# An antibody against the ATP synthase epsilon subunit

The target is the epsilon subunit of F0F1 ATP synthase from Micrococcales, and the binder is an antibody Fv.

Target sequence: MAAVLNVEVVSRESVVWQGEAKYVRARTAAGDIGVMAGHQPTLALLSEDGELVIDPVDGERKTARLHEGFLTVSNNRVVIAAKSADI

Starting antibody: VH: EVQLQQSGPELVKPGASVKISCKASGYTFSDYAMNWVKQSHGKNLEWIGLIFPFFEFPRYNQKFKGKATLTVDKSSRTAYMELLSLTSEDSAVYYCARISEEQVVVDVWGAGTTVTVSS VL: DIQMTQTTSSLSASLGDRVTISCRASQDIINNLHWYQQKPDGTVNLLIFYSNKLQSGVPSRFSGSGSGTDYSLTISNLEQEDIATYFCQQLNGFEMTFGGGTKLEIK

Structure prediction before any mutation:
């Protein structure tokens, strides 16, 4: 049984997406960060503007633009928060 | 060595506001979240919220929206919390605390700032 | 919200004793469970992170265990300096909740 990520994408005011995913990719100042199940604890400051990619366990790949955000992952829980996020 | 230096105790009147500070040293202030925690009756700990200083991006516990305002001054490496419309229920010790760079865990706390709302 | 419960609010023990403090989460927190010591002067220190990992500089008489919803902190060979209140805390992404604390007194 393959482990999955539990992902939450929030804007300033609300959760804009949540669900189970196989993969998440976001852009940091040092390049892209790719997250799959088992990823080590990480707190990453995202680039000022950048693409977010989510591969849900069910459904098509989702892409979004994030403005001024961060990503945290620990024990397969991924939270992405940004001042704006369009998915 | 990471250190968080909080401002001194405050004695304030009901209905007023207060702004307390937390000055950081020993790490890259702008890149990591600063948290604020309320301790009531010397025991109950409640998370108020956090702020990411680089983007000046606060996130709040729903319970404290409208009560607390989190800001930073990146040039002085100082985080601030303002508490509004004070009542006796706001009398508490308030801590700042940061998330560690490598473990994603709250690892360093300030010494606390006591706020006393006169009754 | 995830509620954290420490049913024992205070505890008395003798020097040299072994003490276990319990913490229950309202849902599975997948070992995102951390333990803090608050000394009588108000100083707060991280002891254990992710259920069972010892923070640097913390004496090895402190240990943590548990998974799912049930976690515990064990202090072996109690010393005078262990007089403190102990809090469990979960961290979900960046949002956190704390247990009510367990005050440890030594006779």
């Amino acid at each position: 049984m393959a482990a999955v990520l539990n992902v939450e994408v929030v804007s300033r005011e609300s959760v804009v997406w949540q669900g189970e995913a196989k993969y998440v990719r976001a852009r940091t100042a040092a390049g892209d960060i790719g997250v799959m199940a088992g990823h080590q604890p990480t707190l990453a400051l995202l680039s000022e503007d950048g693409e977010l990619v989510i591969d849900p366990v069910d459904g098509e790949r989702k892409t979004a633009r994030l403005h001024e955000g961060f990503l945290t992952v620990s024990n397969n829980r991924v939270v992405i928060a940004a001042k704006s996020a369009d998915i | 060595e990471v250190q968080l230096q909080q401002s001194g105790p405050e004695l304030v009147k009901p209905g007023a506001s207060v702004k307390i500070s937390c000055k950081a040293s020993g790490y890259t202030f702008s890149d990591y979240a600063m948290n604020w925690v309320k301790q009531s009756h010397g025991k109950n700990l409640e998370w108020i919220g956090l702020i990411f200083p680089f983007f000046e991006f606060p996130r709040y516990n729903q319970k404290f929206k409208g009560k607390a305002t989190l800001t930073v001054d990146k040039s002085s490496r100082t985080a601030y919390m303002e508490l509004l419309s004070l009542t006796s229920e706001d009398s508490a010790v308030y801590y700042c605390a940061r998330i560690s760079e490598e473990q994603v865990v709250v690892d360093v706390w300030g010494a606390g700032t006591t706020v006393t709302v006169s009754s | 919200d995830i509620q954290m419960t420490q049913t024992t609010s205070s505890l008395s023990a003798s020097l040299g004793d072994r003490v276990t403090i319990s913490c229950r989460a309202s849902q599975d927190i997948i070992n995102n469970l951390h333990w803090y010591q608050q000394k009588p002067d108000g100083t707060v220190n991280l002891l254990i992170f992710y259920s069972n990992k010892l923070q640097s500089g913390v004496p090895s008489r402190f240990s943590g265990s548990g998974s799912g919803t049930d976690y515990s902190l064990t202090i072996s060979n109690l010393e005078q300096e262990d007089i403190a209140t102990y809090f469990c805390q979960q961290l979900n992404g960046f949002e956190m909740t704390f247990g009510g604390g367990t005050k440890l007194e030594i006779k």

The site is a largely hydrophobic face of strands carrying L43, L45, F70, T72, V79 and A81, bordered by polar residues such as E48, N75, R77 and K83. Antibody residues are marked heavy or light and numbered sequentially along each chain; unmarked residues are the target's.

Every structure and binding outcome here comes from computer prediction, not measurement. Each design is compared with the parent sequence, the best so far.

## The hydrophobic face and its rim

Problem: Heavy R59 rests on V10, heavy V104 on P41 and T42, light Y50 on P41 and S74, and light F94 on F70, T72, V79 and A81. What follows from heavy R59L and V104F with light Y50F and F94W?

Solution: The swaps are predicted to destabilize the complex severely. No reliable pose emerges, so contacts cannot identify a cause.

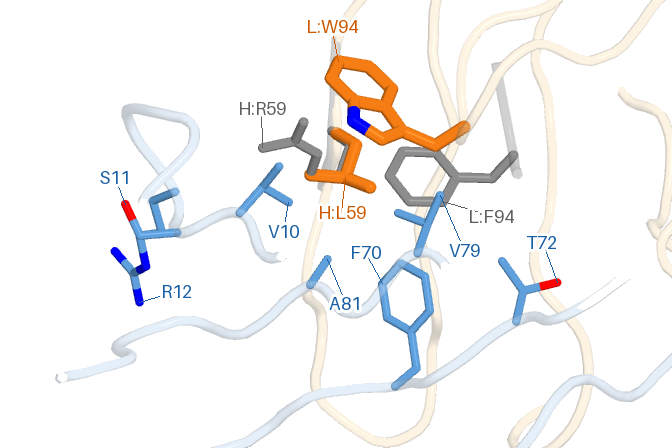
Light F94W and heavy R59L near V10, F70 and V79, overlaid on the parent's pose, with old side chains gray, new ones orange and target residues blue. Dashes in these pictures mark polar contacts in a single prediction; some don't hold up in repeat predictions, and the text doesn't count them.

Problem: Heavy F52 lies against L43 and F70, while light G93 grazes T72 and V79. How do heavy F52K and light G93K fare?

Solution: The pair is predicted to be highly damaging, and the pose becomes uncertain. Burying charged lysines against this greasy surface is plausibly costly.

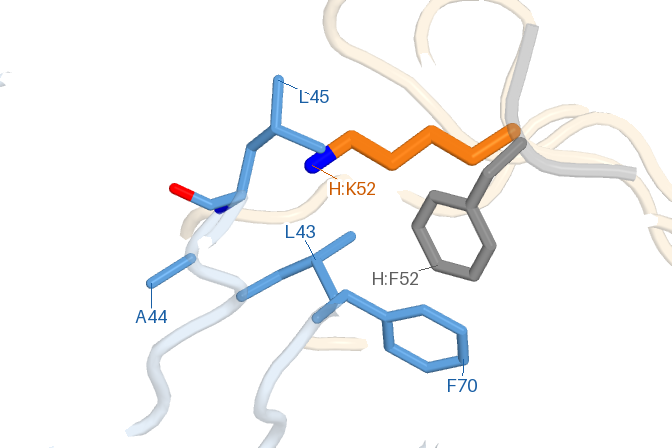
Heavy F52K near L43 and F70, overlaid on the parent's pose.

Problem: Heavy F55 touches L45, E48, E68 and G69, and its backbone hydrogen-bonds to K83, which heavy E56 only brushes. What do heavy F55Y and E56D do?

Solution: They are predicted to strengthen binding, and this design becomes the parent sequence. The tyrosine keeps most of the packing and adds hydrogen bonds to the backbone of L46 and E48, while the aspartate remains marginal. The new hydroxyl probably explains the gain, though the swaps are not separated.

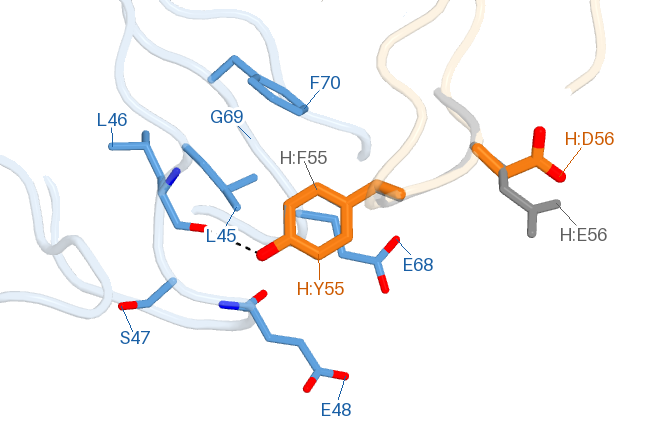
Heavy F55Y and E56D, with target L45, L46, E48 and E68.

Problem: Heavy Y32 skims L43, heavy F52 contacts L43 and F70, and heavy F54 meets L45. What about heavy Y32T, F52L and F54W?

Solution: The modelled interaction gets weaker. The threonine still skims L43, the leucine trades L43 for L45, and the tryptophan finds no new partner. Heavy Y55 loses its packing against L45 and E48, perhaps crowded by its altered neighbors.

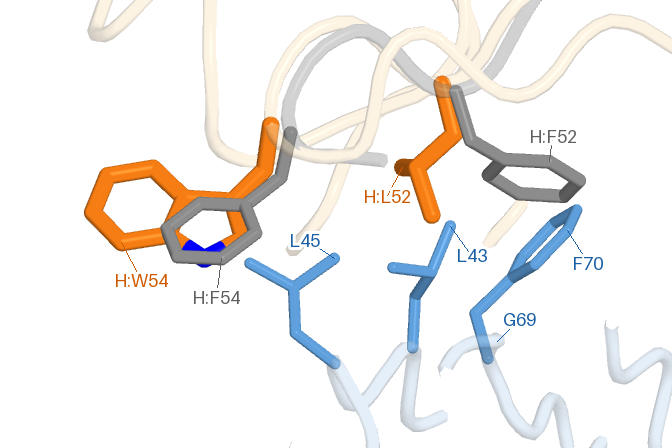
Heavy F52L and F54W beside L43, L45 and F70.

Problem: Heavy Y55 bonds to the L46 and E48 backbone, heavy I99 grazes L43, and light Y50 covers P41 and S74. Where do heavy Y55W and I99V with light Y50I lead?

Solution: This design is predicted to be strongly deleterious. The tryptophan reaches F70 but forfeits the bonds to L46 and E48, the isoleucine makes no lasting contact, and light I30 loses its bond to N75. Extra bulk seems a poor substitute for a well-placed hydroxyl.

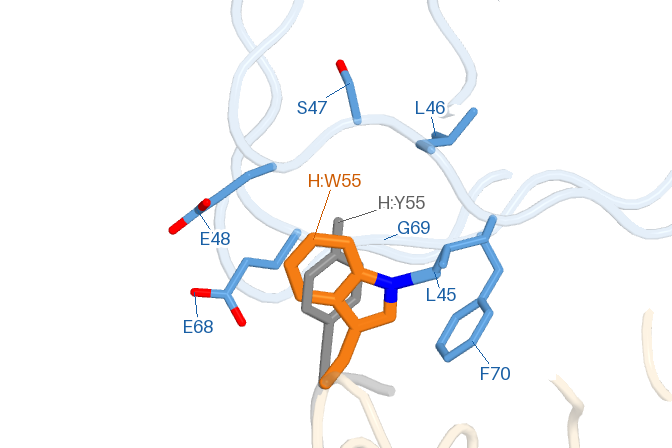
Heavy Y55W among L45, L46, E48 and F70.

Problem: In this parent, heavy R59 bonds to the R12 backbone and light F94 spans L43, F70, T72, V79 and A81. Heavy I99 and light Y50 sit as before. What of heavy R59I and I99L with light Y50F and F94V?

Solution: These swaps are predicted to weaken binding. The isoleucine touches F70 but drops the R12 bond, and the valine reaches only F70 and V79; either loss could matter. The other swaps preserve their contacts.

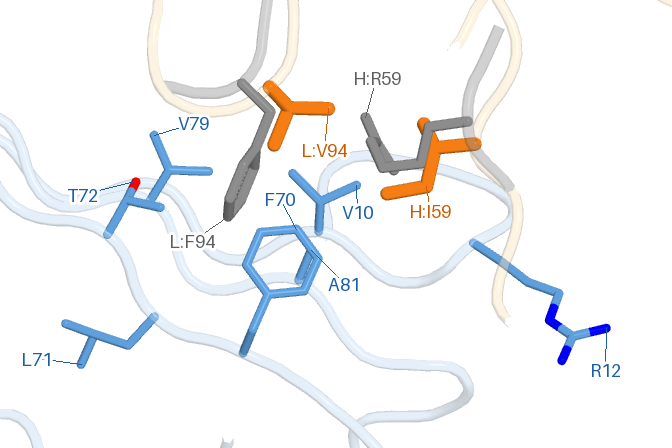
Light F94V and heavy R59I near R12, F70 and V79.

## The strand around L43

Problem: Heavy F52 meets L43 and F70, heavy D56 brushes K83, and heavy V104 lies along P41, T42 and L43. What is the effect of heavy F52I, D56E and V104I?

Solution: The modelled interaction gets much weaker. Heavy I52 keeps only F70, heavy E56 has no stable partner, and heavy I104 adds nothing. Heavy Y55 also slips off L45 and E48, but these shifts hardly explain so large a drop.

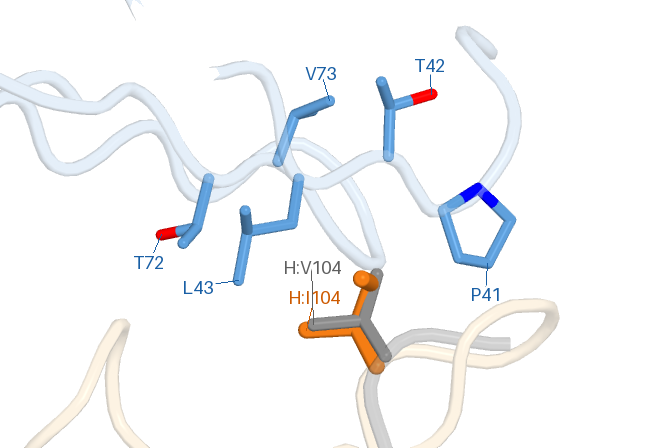
Heavy V104I beside P41, T42 and L43.

Problem: Heavy E101 has no regular partner, heavy E102 grazes P41, and the light I30 backbone bonds to N75. Heavy F52 still meets L43 and F70. What comes of heavy F52I, E101F and E102G with light I30Q?

Solution: The combination is predicted to stabilize the complex and becomes the parent sequence. Heavy F101 covers L43, A44 and L45, and heavy G102 forms a backbone-to-backbone hydrogen bond with L43. Light Q30 leans on N75, and heavy I52 again holds only F70. Since heavy F52I also appeared in the previous design, the likelier gain is in CDR-H3, where a ring and a glycine replace acids beside a hydrophobic strand.

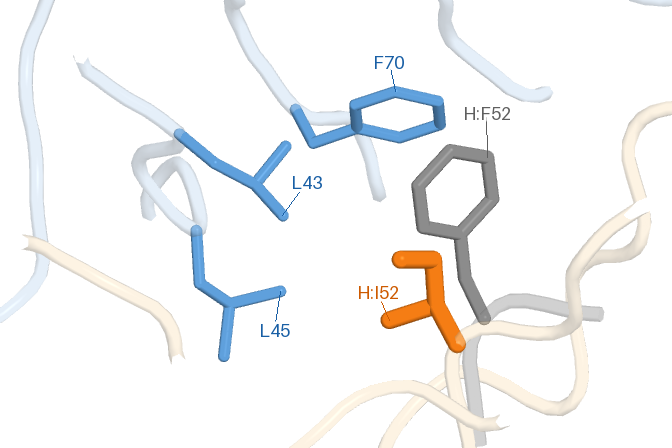
Heavy F52I, with L43, L45 and F70.

## The loop from L46 to E48 and the neighboring strands

Problem: Heavy Y55 bonds to L46 and E48, heavy R59 engages R12 and F70, light Y50 touches P41, and light L91 skims S74 and N75. How do heavy Y55L and R59N with light Y50P and L91H compare?

Solution: They are predicted to be very damaging. The histidine gains a backbone bond to S74, but the leucine loses the bonds to L46 and E48, the asparagine loses R12, and the proline leaves P41. Together these losses probably outweigh the gain.

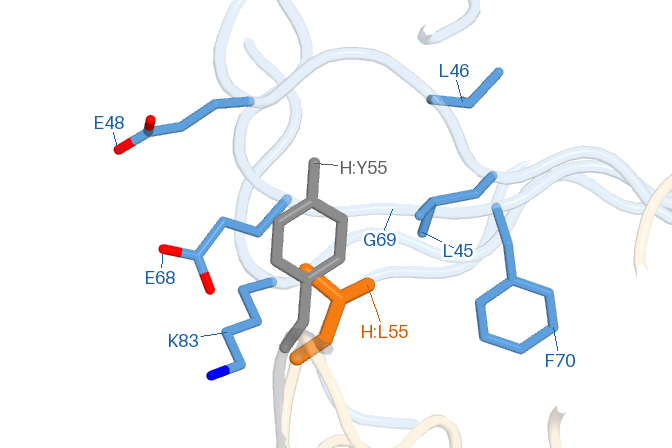
Heavy Y55L near L45, L46, E48 and E68.

Problem: Heavy Y55 bonds to the backbone of L46 and E48, and heavy G102 to that of L43. What if heavy Y55F and G102E restore the starting residues?

Solution: The reversal is predicted to weaken binding sharply. All these bonds vanish, and the glutamate finds no steady partner. This suggests that backbone recognition matters, without showing which position matters more.

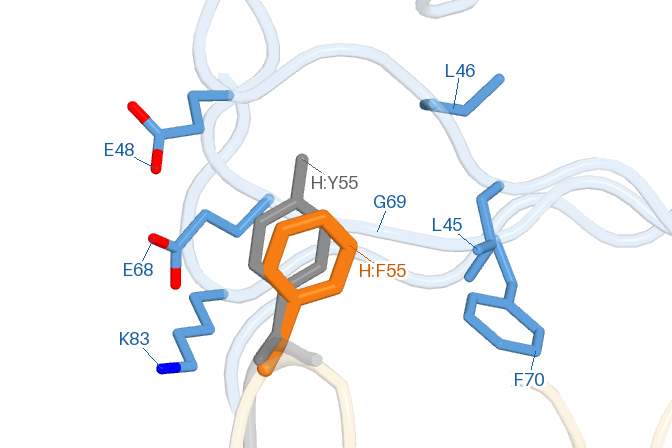
Heavy Y55F near L46, E48 and E68.

Problem: Heavy I52 touches F70, heavy G102 pairs with L43, and light F94 contacts F70 and T72. What happens with heavy I52L and G102D plus light F94A?

Solution: A large destabilization of the complex is predicted. The leucine adds L45, but the alanine loses T72, the aspartate merely grazes P41, and heavy Y55 releases E48 and K83. Like glutamate, aspartate lacks the L43 bond, perhaps because only glycine lets the loop approach closely enough.

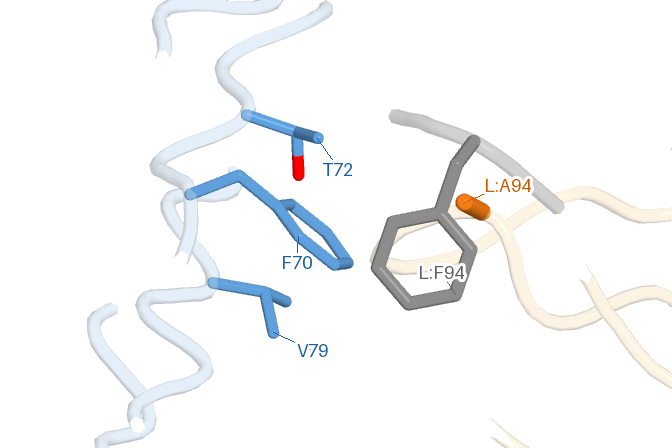
Light F94A facing F70, T72 and V79.

## The strands from F70 to K83

Problem: Heavy F57 lies across F70, A81, A82 and K83, heavy I99 grazes L43, and light E95 forms a salt bridge with R77. What do heavy F57W and I99V with light E95N bring?

Solution: The design is predicted to be markedly deleterious. The tryptophan adds G69 and the valine stays marginal, while the neutral asparagine gives up the salt bridge. Heavy Y55 loses its packing on E48, so crowding by the larger ring may contribute alongside the lost charge.

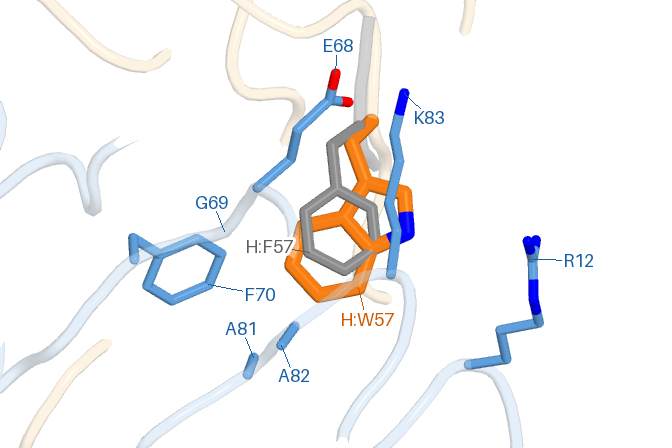
Heavy F57W against G69, F70, A81 and K83.

Problem: Heavy Y55 holds L46 and E48, heavy R59 holds R12 and F70, and light N92 contacts R77. How do heavy Y55A and R59P with light N92Y turn out?

Solution: The modelled interaction gets far weaker, with no dependable pose to inspect. Removing the tyrosine's ring and hydroxyl while putting proline in a strand could plausibly account for it.

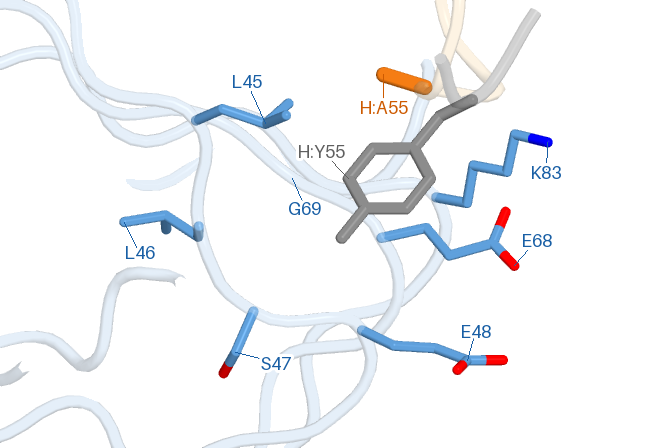
Heavy Y55A near L45, L46 and E48, overlaid on the parent's pose.

Problem: Heavy Y55 bonds to L46 and E48, light F94 meets F70 and T72, and light E95 pairs with R77. What about heavy Y55F with light F94Q and E95D?

Solution: These swaps are predicted to be severely damaging. The aspartate keeps the salt bridge, so suspicion falls on the phenylalanine, again lacking the tyrosine's bonds, and the polar glutamine, which retains only F70.

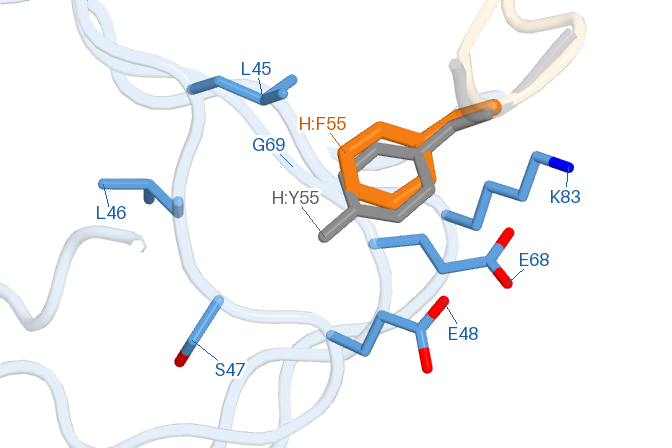
Heavy Y55F beside L45, L46 and E48.

Problem: Heavy V104 touches T42 and L43, light L91 skims S74 and N75, and light F94 meets F70 and T72. What results from heavy V104W with light L91Y and F94Y?

Solution: The design is predicted to be beneficial and becomes the parent sequence. Heavy W104 spreads over P41, T42, L43, T72 and S74, light Y94 contacts F70 and V79, and light Y91 has no consistent partner. The broad tryptophan ring probably contributes most, although no design isolates it.

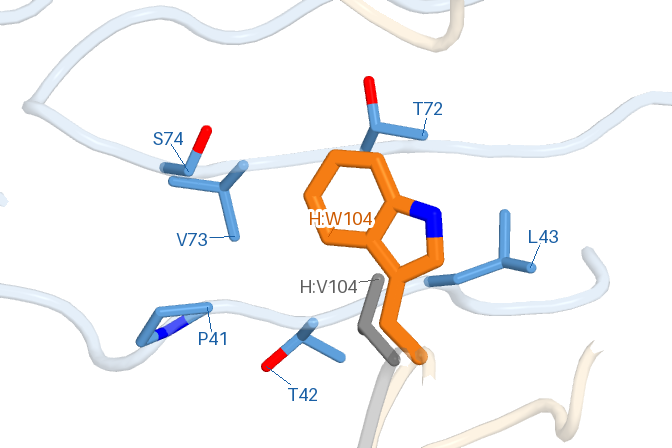
Heavy V104W over P41, T42, L43, T72 and S74.

Problem: Heavy F57 covers F70, A81, A82 and K83, and light Y50 touches P41. What do heavy F57Y and light Y50W do?

Solution: They are predicted to destabilize the complex greatly. Without a trustworthy pose the cause is unclear, though both enlarge rings that may have little room.

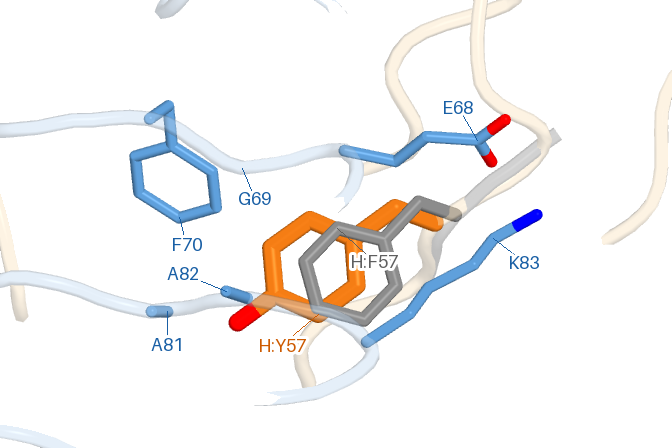
Heavy F57Y near F70, A81 and K83, overlaid on the parent's pose.

## The whole interface

The best design carries heavy F52I, F55Y, E56D, E101F, E102G and V104W with light I30Q, L91Y and F94Y. It has a confidently modelled interface and is predicted to bind far better than the start.

Final antibody: VH: EVQLQQSGPELVKPGASVKISCKASGYTFSDYAMNWVKQSHGKNLEWIGLIIPFYDFPRYNQKFKGKATLTVDKSSRTAYMELLSLTSEDSAVYYCARISFGQWVVDVWGAGTTVTVSS VL: DIQMTQTTSSLSASLGDRVTISCRASQDIQNNLHWYQQKPDGTVNLLIFYSNKLQSGVPSRFSGSGSGTDYSLTISNLEQEDIATYFCQQYNGYEMTFGGGTKLEIK

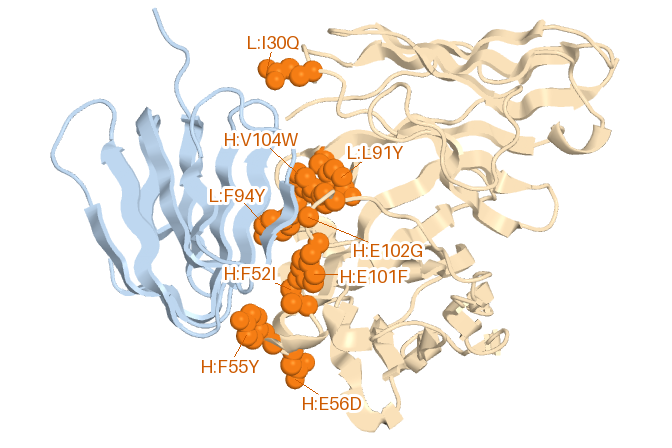
The final complex, with the target pale blue, the antibody pale orange and changed side chains as orange spheres.

The predictions favor hydrophobic cover for L43, L45 and F70: aromatic rings at heavy 54, 57 and 101 and light 94, and tryptophan at heavy 104 reaching from P41 to S74. They also favor hydrogen bonds to exposed target backbone, from tyrosine at heavy 55 to L46 through E48, glycine at heavy 102 to L43, and arginine at heavy 59 to R12. Tyrosine at light 50 and an acid at light 95 appear worth keeping.

They disfavor lysine on the hydrophobic face, acids at heavy 102, small or nonaromatic residues at light 94, and losing the heavy Y55 hydroxyl. Larger rings are no general remedy, since designs enlarging heavy 54 or 57 fare worse. Because swaps always come in groups, each single-position preference remains an inference.